The target is a BON domain-containing protein from Flavihumibacter solisilvae, or possibly one domain of it.

Target sequence: MGLIVALSACKPKDADIEKSIAGAISAYPGVSVTVNDGTATLTGEVADESTRSAVETAAKSVKGVKSVNNQLTVPPPPPPPVTINPDATLQQSVSTIITDMKLSKVNAAVSDGVITLTGEIKKAELPGLIQKLNEIKPKKIENKLVIK

The site lies at the C-terminal end of this sequence. It takes in Lys122, a helix running through Lys123 to Asn134, a strand around Lys140 to Asn143, and the tail that ends at Lys148.

The binder is an antibody Fv, and it starts as: VH: EVQLQESGPSLVKPSQTLSLTCSVTGDSITSGGWSWIRKFPGNKLEYMGYIDSDGKTYYHPSLKSRISITRDTSKNQYYLQLNSVTTEDTATYYCASDVDGVWGAGTTVTVSS VL: DIVLTQSPATLSVTPGDSVSLSCRASQSIIMLLHWYQQKSHESPRLLIKYEDKRESGIPSRFSGSGSGTDFTLSINSVETEDFGMYFCQQEFSSLETFGGGTKLEIK

Backbone model:
Amino acid sequence: MGLIVALSACKPKDADIEKSIAGAISAYPGVSVTVNDGTATLTGEVADESTRSAVETAAKSVKGVKSVNNQLTVPPPPPPPVTINPDATLQQSVSTIITDMKLSKVNAAVSDGVITLTGEIKKAELPGLIQKLNEIKPKKIENKLVIK
Amino acid sequence: EVQLQESGPSLVKPSQTLSLTCSVTGDSITSGGWSWIRKFPGNKLEYMGYIDSDGKTYYHPSLKSRISITRDTSKNQYYLQLNSVTTEDTATYYCASDVDGVWGAGTTVTVSS
Amino acid sequence: DIVLTQSPATLSVTPGDSVSLSCRASQSIIMLLHWYQQKSHESPRLLIKYEDKRESGIPSRFSGSGSGTDFTLSINSVETEDFGMYFCQQEFSSLETFGGGTKLEIK
């Protein structure tokens, strides 16, 4: 009993399916397709996951397609833009001043250009702190410190 | 509630030392800072000096050679000494809490021969 | 030294009047400017600290304003209990100083 497996009658169907998919996905540049035994393999790079899914759906809708092997890649999203938060910059400057003056019991919060001071401070240290904080041009200083 | 009371002589002779006591109730004198202020005839106020919670002292420069502020934490009292007084030192003397902004009733001291 | 000049020295008013007491500093002050009231035979009473922060228990007719070198204590509708001396104080410099006072008296 000889092997007759090499006489597949479906080879023209794969080529016809490829042509039909190529037409269906012609709106998507950079995408390639090959069909083998009714399985469409998609390769290339597309802009986003929505496009990747749309190409797969278009290929699946073609008559004769048994399955789709989606090997399309999506480039990683660009890094988010760097934003400068004015309150974060002011907070860092305030924290540096407090650390440099060794005021371990002073806390500072910054919101909308306003520095709010809480905690404890010695009377002799308060004028110097206020002077240095004013030099970094806050909108306002709210003093809620307890004098110790 | 913090309360302060001054005590000491009402009359001191020129060249002598003025010694005043401030008795504090309602808080420990180690919890904050404590001041001496005086009011001259004619209503002029002068900040004389201060002792902080650690016992460190700060004095008005014009008084620095004559003034001493000390404390006794066991009695919850702090003290003013003003050496070599003259008639210009005649005033009402107040002790005050820097934390609470509370003043004693004041004690009038006259420097006169 | 930061010199505090209060004006007027005496202010004669009728109860119900609204008044403003001036405190002018010889140098700019940031935040550390306070107002005291002293009635006859009483100790000074803190009214306003940090330029405009009314102390607990102080009536709302008292308010502080100003910045830099020019500060104002306002009394809206003076009451008979308000007559007495008013002082400004600064603790911005290492040498704390008081103003010369304004006497608020009945006309």
């Amino acid at each position: 009993m000889g092997l007759i497996v090499a006489l597949s009658a479906c080879k023209p169907k794969d080529a016809d399916i490829e042509k039909s998919i190529a037409g269906a996905i012609s709106a998507y540049p950079g995408v390639s397709v090959t069909v083998n035994d009714g399985t469409a393999t998609l390769t290339g790079e597309v802009a986003d996951e929505s496009t990747r899914s749309a190409v797969e759906t278009a290929a699946k809708s073609v008559k004769g397609v048994k399955s789709v092997n989606n090997q399309l890649t999506v480039p990683p999203p660009p890094p988010p833009p760097v934003t400068i938060n004015p309150d974060a910059t002011l907070q860092q400057s305030v924290s540096t001043i407090i650390t440099d003056m060794k005021l371990s019991k002073v806390n500072a919060a910054v919101s909308d250009g306003v520095i709010t001071l809480t905690g404890e401070i010695k009377k002799a240290e308060l004028p110097g702190l206020i002077q240095k904080l004013n030099e970094i041009k806050p909108k306002k200083i709210e003093n809620k410190l307890v004098i110790k | 509630e913090v309360q302060l009371q001054e005590s000491g002589p009402s009359l001191v002779k020129p060249s002598q030392t003025l010694s005043l006591t401030c008795s504090v109730t309602g808080d420990s004198i180690t919890s904050g800072g404590w001041s001496w202020i005086r009011k001259f005839p004619g209503n002029k106020l002068e900040y004389m000096g201060y002792i902080d919670s650690d016992g460190k002292t700060y004095y008005h420069p014009s008084l620095k050679s004559r003034i001493s502020i000390t404390r006794d934490t066991s009695k919850n009292q702090y003290y003013l000494q003003l050496n070599s007084v003259t008639t210009e030192d005649t005033a009402t003397y107040y002790c005050a809490s820097d934390v609470d902004g509370v003043w004693g009733a004041g004690t009038t001291v006259t420097v006169s021969s | 030294d930061i010199v505090l000049t209060q004006s007027p020295a005496t202010l004669s008013v009728t109860p119900g009047d609204s008044v403003s007491l001036s405190c002018r500093a010889s140098q700019s002050i940031i935040m550390l400017l306070h107002w005291y009231q002293q009635k006859s035979h009483e100790s000074p009473r803190l009214l306003i600290k940090y330029e405009d922060k009314r102390e607990s228990g102080i009536p709302s007719r008292f308010s502080g304003s100003g910045s830099g070198t020019d500060f104002t204590l306002s009394i809206n509708s003076v009451e008979t209990e308000d007559f007495g001396m008013y002082f400004c104080q600064q603790e911005f410099s290492s040498l704390e100083t008081f103003g010369g006072g304004t006497k608020l008296e009945i006309k």

Binder residues carry the prefix H: for the heavy chain or L: for the light chain, and target residues have no prefix. Numbering is sequential along each chain and follows no antibody scheme. All structures here are generated by a model and all effects on binding are predicted from them, so nothing is measured.

The first variant is L:L32F + L:E96W. In the starting design, L:Leu32 rests against Leu126 and Pro127 on the helix, and L:Glu96 forms a salt bridge with Lys123. Given this pair, the model would expect greatly diminished binding. It cannot place the variant reliably, so there are no new contacts to read. Crowding at the helix and loss of the charge pair are both plausible causes, and the starting design stays.

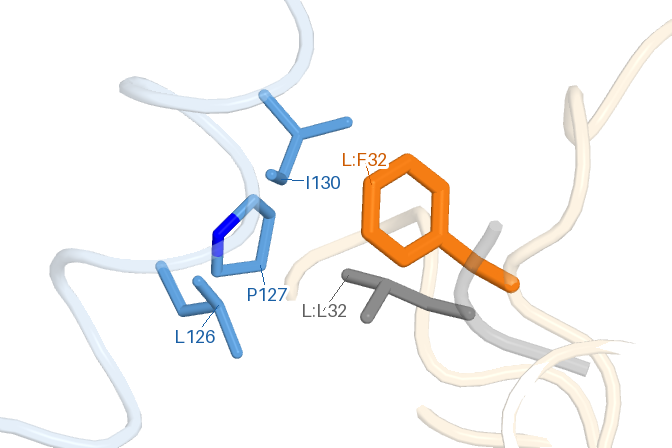
L:L32F is laid onto the earlier design's pose near Leu126, Pro127 and Ile130, with the old side chain gray, the new one orange and target residues blue. Here and below, any dashes link polar atoms that lie close in one sampled model; the text counts only contacts that most of the models share.

H:G32H adds a side chain in CDR-H1, where the glycine only grazes Ile147 and Lys148. By the model's reckoning, this variant is a stronger binder than the starting design. The histidine lies against Lys148, probably filling space beside the tail that glycine leaves empty. This becomes the best design so far.

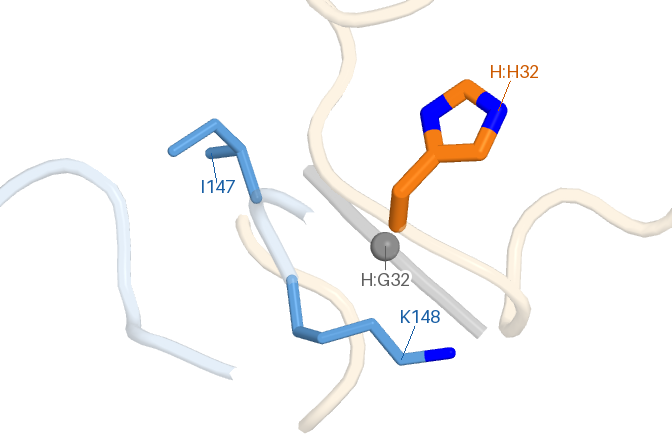
H:G32H is shown with Ile147 and Lys148.

H:D52W + L:F92M replaces an aspartate that pairs with Lys122 and a phenylalanine that leans on Gln131. If the binder is given both, it is predicted to bind the target far worse, and neither is kept. No dependable complex emerges. Trading a salt bridge for a bulky indole is a likely cost, though it cannot be separated from the effect of the methionine.

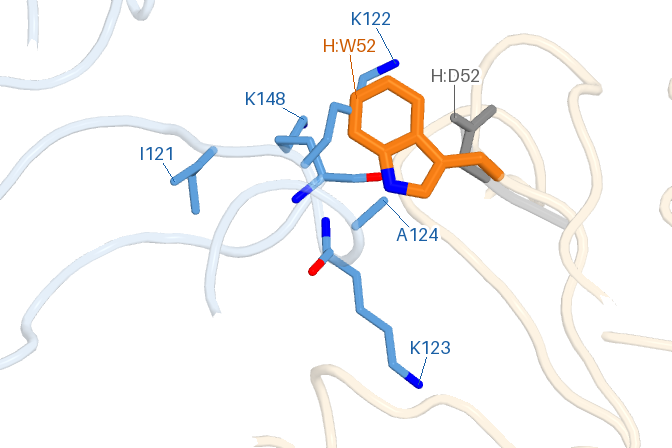
H:D52W is overlaid on the earlier pose, near Lys122, Lys123, Ala124 and Lys148.

L:Y50M changes a CDR-L2 tyrosine that both lies against Asn143 and hydrogen bonds to it. The predicted affinity with L:Y50M trails that of the best design so far. Methionine makes only glancing contact with Asn143, which suggests that a flexible, nonpolar chain cannot stand in for the flat ring and its hydroxyl. The tyrosine stays.

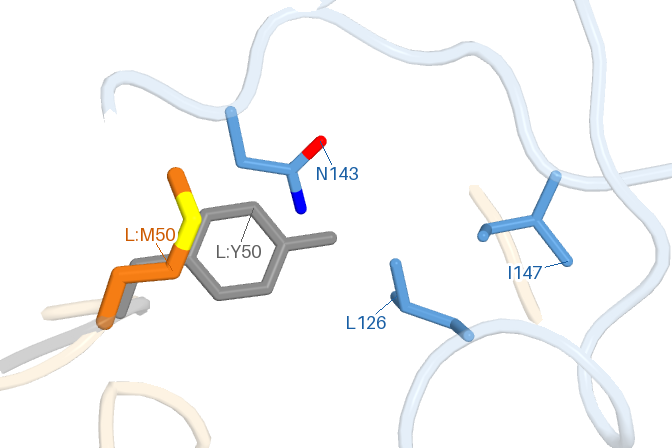
L:Y50M is shown with Leu126, Asn143 and Ile147.

H:G33T alters a CDR-H1 glycine that scarcely reaches Lys148. In this mutant, modelled target binding is enhanced, and the substitution is carried forward. The threonine sits against Lys123, and its backbone hydrogen bonds to the backbone of Ile147. Lys123 also changes partners, gaining a salt bridge with L:Glu91 and losing a hydrogen bond with H:Tyr47. Besides adding contact, the β-branched residue may steady the loop in a shape that pairs with the tail.

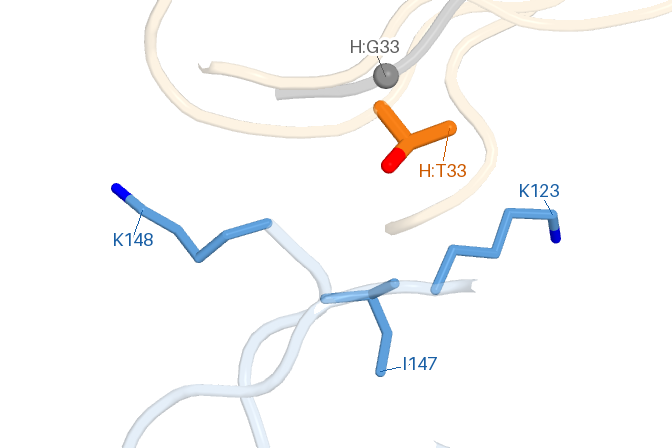
H:G33T is shown with Lys123, Ile147 and Lys148.

L:L32W + L:D52Y replaces the leucine on Leu126 and Pro127, along with an aspartate that now forms a salt bridge with Lys140. Given these substitutions, the model would expect much weaker binding, so both are dropped. The variant has no well-defined position on the target. Tryptophan may be too large for the space by the helix, and tyrosine cannot supply the lost charge; either could be responsible.

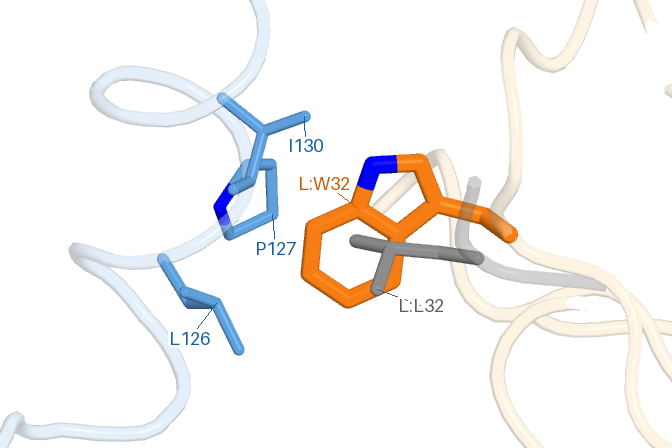
L:L32W is shown with Leu126, Pro127 and Ile130.

H:V99L + L:Y50S changes a CDR-H3 valine that contacts Ile147 and the tyrosine that holds Asn143. By the model's reckoning, this variant is a far weaker binder than the best design so far. The leucine merely brushes Val146, and the serine finds no consistent partner. Serine has a hydroxyl but is presumably too short to bring it to Asn143. This agrees with L:Y50M, although the lost Ile147 contact may also matter.

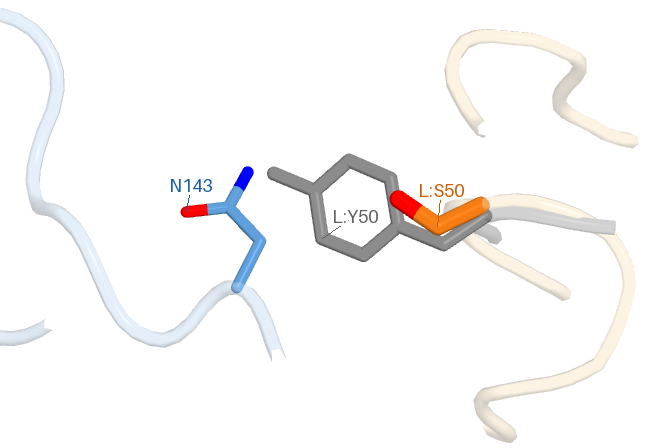
L:Y50S is shown with Asn143.

L:L32E on its own puts an acid in place of the leucine that meets Leu126 and Pro127. With this substitution, the binder is expected to bind the target far worse. The glutamate hardly reaches Leu126, and L:Phe92 loses its packing against Gln131. The likely reason is that a carboxylate is costly to take out of water, and this nonpolar patch offers nothing in return. Leucine is retained.

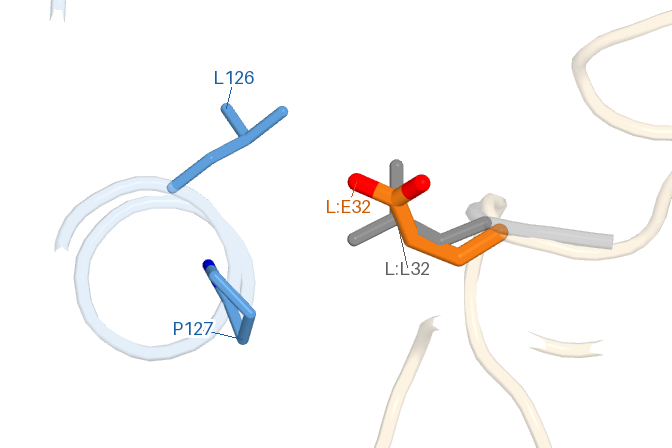
L:L32E is shown with Leu126 and Pro127.

H:V99N + L:E91T replaces the valine on Ile147 and one of the acids paired with Lys123. The computed affinity conferred by the pair exceeds that of the best design so far, and both are kept. H:Asn99 lies against Val146 and hydrogen bonds to the backbone of Ile147, while L:Thr91 just skims Pro127. L:Leu32 gains contact with Ile130, and L:Phe92 eases off Gln131. The new hydrogen bond may explain the gain, and Lys123 can perhaps spare one acid because H:Asp98 and L:Glu96 remain. Neither substitution is tested alone, so the credit cannot be assigned.

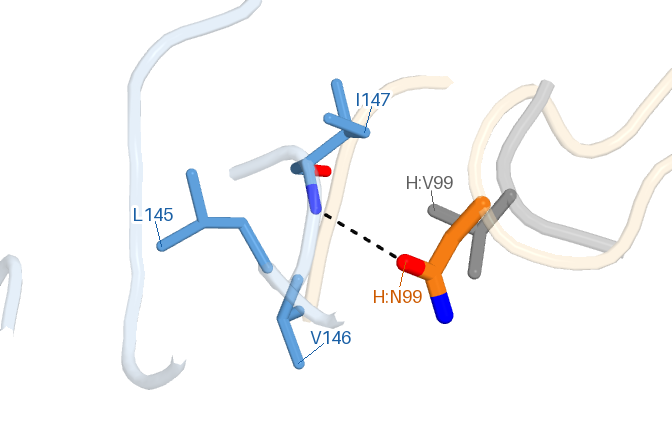
H:V99N is shown with Leu145, Val146 and Ile147.

H:D54E + L:L32R lengthens an acid that pairs with Lys122 and replaces the leucine now touching Leu126, Pro127 and Ile130. In this mutant, predicted target binding is sharply diminished, and the pair is discarded. The model settles on no trustworthy arrangement. Arginine probably suits the nonpolar patch no better than glutamate does, though the longer acid could also upset the pairing with Lys122.

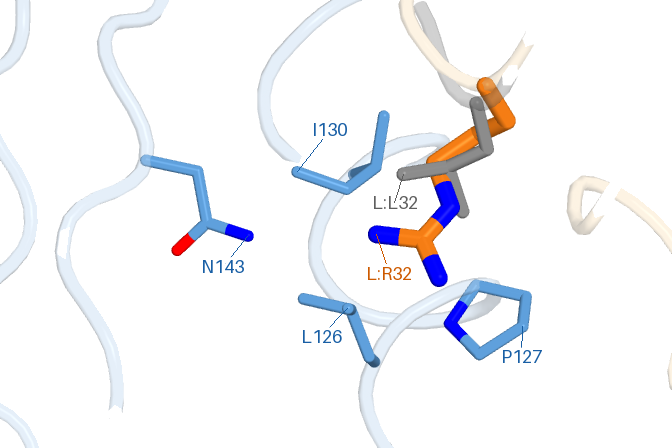
L:L32R is overlaid on the earlier pose, near Leu126, Pro127, Ile130 and Asn143.

H:S31D changes a serine that shares a backbone hydrogen bond with Lys148. Given H:S31D, the model would expect essentially unaltered binding, and the serine stays. The aspartate makes only light contact with Ile147 and Lys148, showing neither that hydrogen bond nor a salt bridge. A negative charge near the lysine is apparently not enough for a gain.

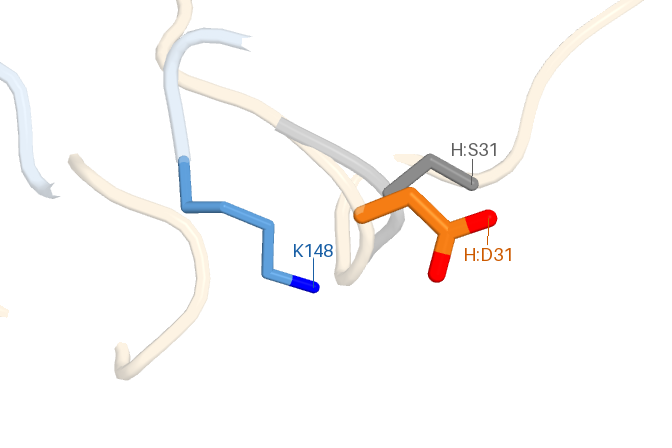
H:S31D is shown with Lys148.

H:Y50K replaces the CDR-H2 tyrosine that lies along Lys123. By the model's reckoning, the H:Y50K variant is a much weaker binder than the best design so far. It yields no reliable complex, so the explanation rests on the earlier structure. The substitution removes an aromatic surface from beside Lys123 and adds a like charge, which would probably repel it.

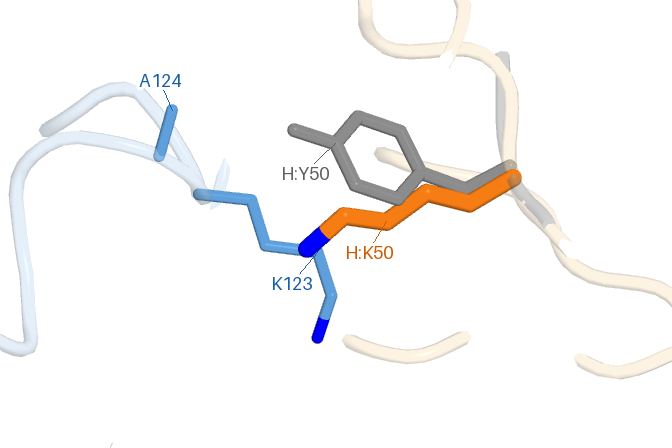
H:Y50K is overlaid on the earlier pose, near Lys123 and Ala124.

H:S31E + L:E96D revisits the serine bonded to Lys148 and shortens an acid paired with Lys123. If the binder is given both, it is predicted to bind the target better, and this becomes the best design so far. H:Glu31 keeps the backbone hydrogen bond and adds a salt bridge to Lys148, while L:Asp96 preserves the bridge to Lys123. Glutamate's extra methylene plausibly gives the reach that H:Asp31 lacks, but a better fit of L:Asp96 could contribute too.

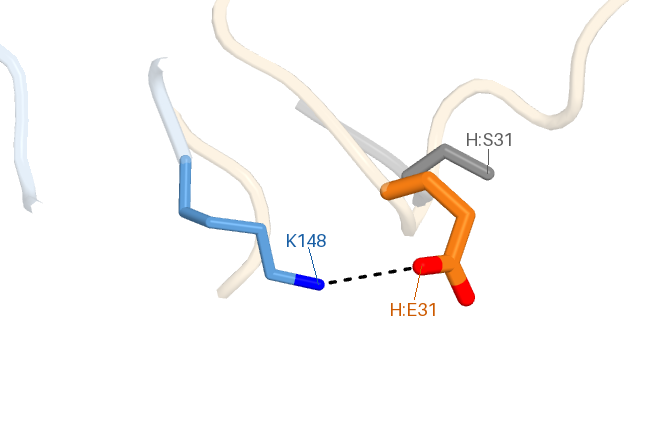
H:S31E is shown with Lys148.

H:D98L + L:D96T replaces both aspartates that form salt bridges with Lys123, the first of which also presses against it. The modelled affinity conferred by the pair falls far behind that of the best design so far, and both acids stay. The variant cannot be placed with any certainty. Lys123 would presumably be left enclosed at the interface without a countercharge, though the share of each acid is unknown.

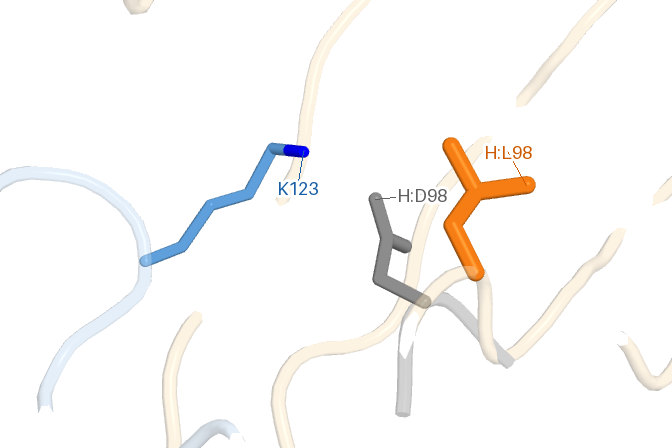
H:D98L is overlaid on the earlier pose, near Lys123.

L:F92Y adds a hydroxyl to a ring that by now has only faint contact with Pro127 and Gln131. In this mutant, predicted target binding is about the same. The tyrosine does settle against Gln131, but the contact brings no clear benefit, and the phenylalanine is kept.

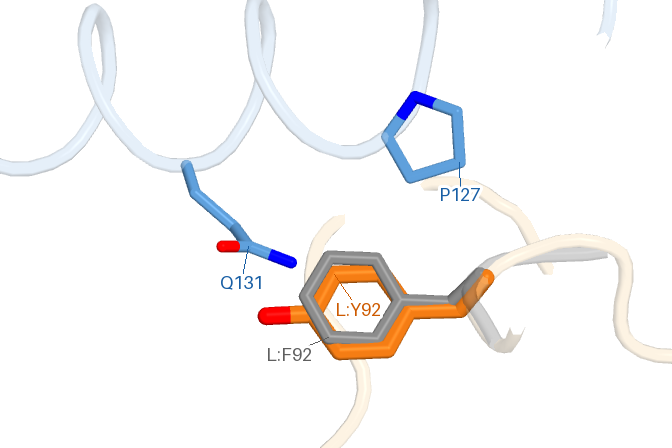
L:F92Y is shown with Pro127 and Gln131.

The best design overall is H:S31E + H:G32H + H:G33T + H:V99N + L:E91T + L:E96D. It is predicted to bind far better than the starting design, and its interface is modelled with confidence.

Final sequence: VH: EVQLQESGPSLVKPSQTLSLTCSVTGDSITEHTWSWIRKFPGNKLEYMGYIDSDGKTYYHPSLKSRISITRDTSKNQYYLQLNSVTTEDTATYYCASDNDGVWGAGTTVTVSS VL: DIVLTQSPATLSVTPGDSVSLSCRASQSIIMLLHWYQQKSHESPRLLIKYEDKRESGIPSRFSGSGSGTDFTLSINSVETEDFGMYFCQQTFSSLDTFGGGTKLEIK

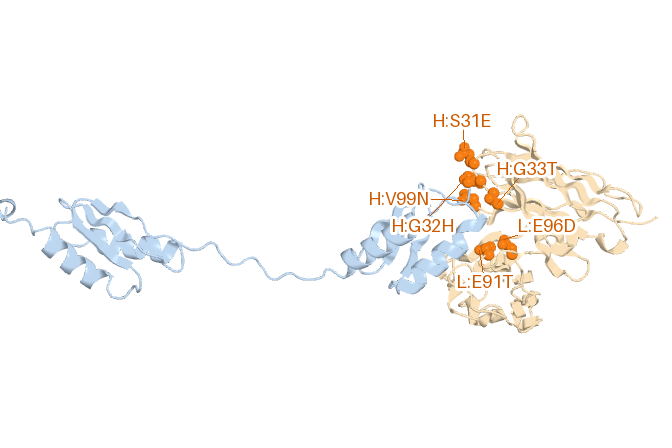
The whole final complex is shown with the target pale blue, the binder pale orange and the side chains that differ from the start as orange spheres.

The predictions favor a binder that meets this target's lysines with acids. Lys123 is held by H:Asp98 and L:Asp96, with the ring of H:Tyr50 alongside, while a third acid at L:91 appears dispensable. H:Asp52 and H:Asp54 pair with Lys122, and L:Asp52 with Lys140, although these are only ever changed together with other positions.

They also favor close contact with the tail, especially its backbone, since every improved variant adds a contact there. In the final model, the long acid H:Glu31 reaches Lys148, H:His32 rests on Val146, and the small polar residues H:Thr33, H:Ser53 and H:Asn99 hydrogen bond to the backbone of Ile147 or Lys148.

On the light chain, the predictions favor a medium-sized nonpolar side chain at L:32 against the helix, next to L:Ile30 and L:Met31, and a tyrosine at L:50 for Asn143. L:92 accepts phenylalanine or tyrosine about equally. The changes to avoid are charge, and probably large rings, at L:32, loss of the tyrosine at L:50, a positive charge at H:50, and leaving Lys123 without acidic partners.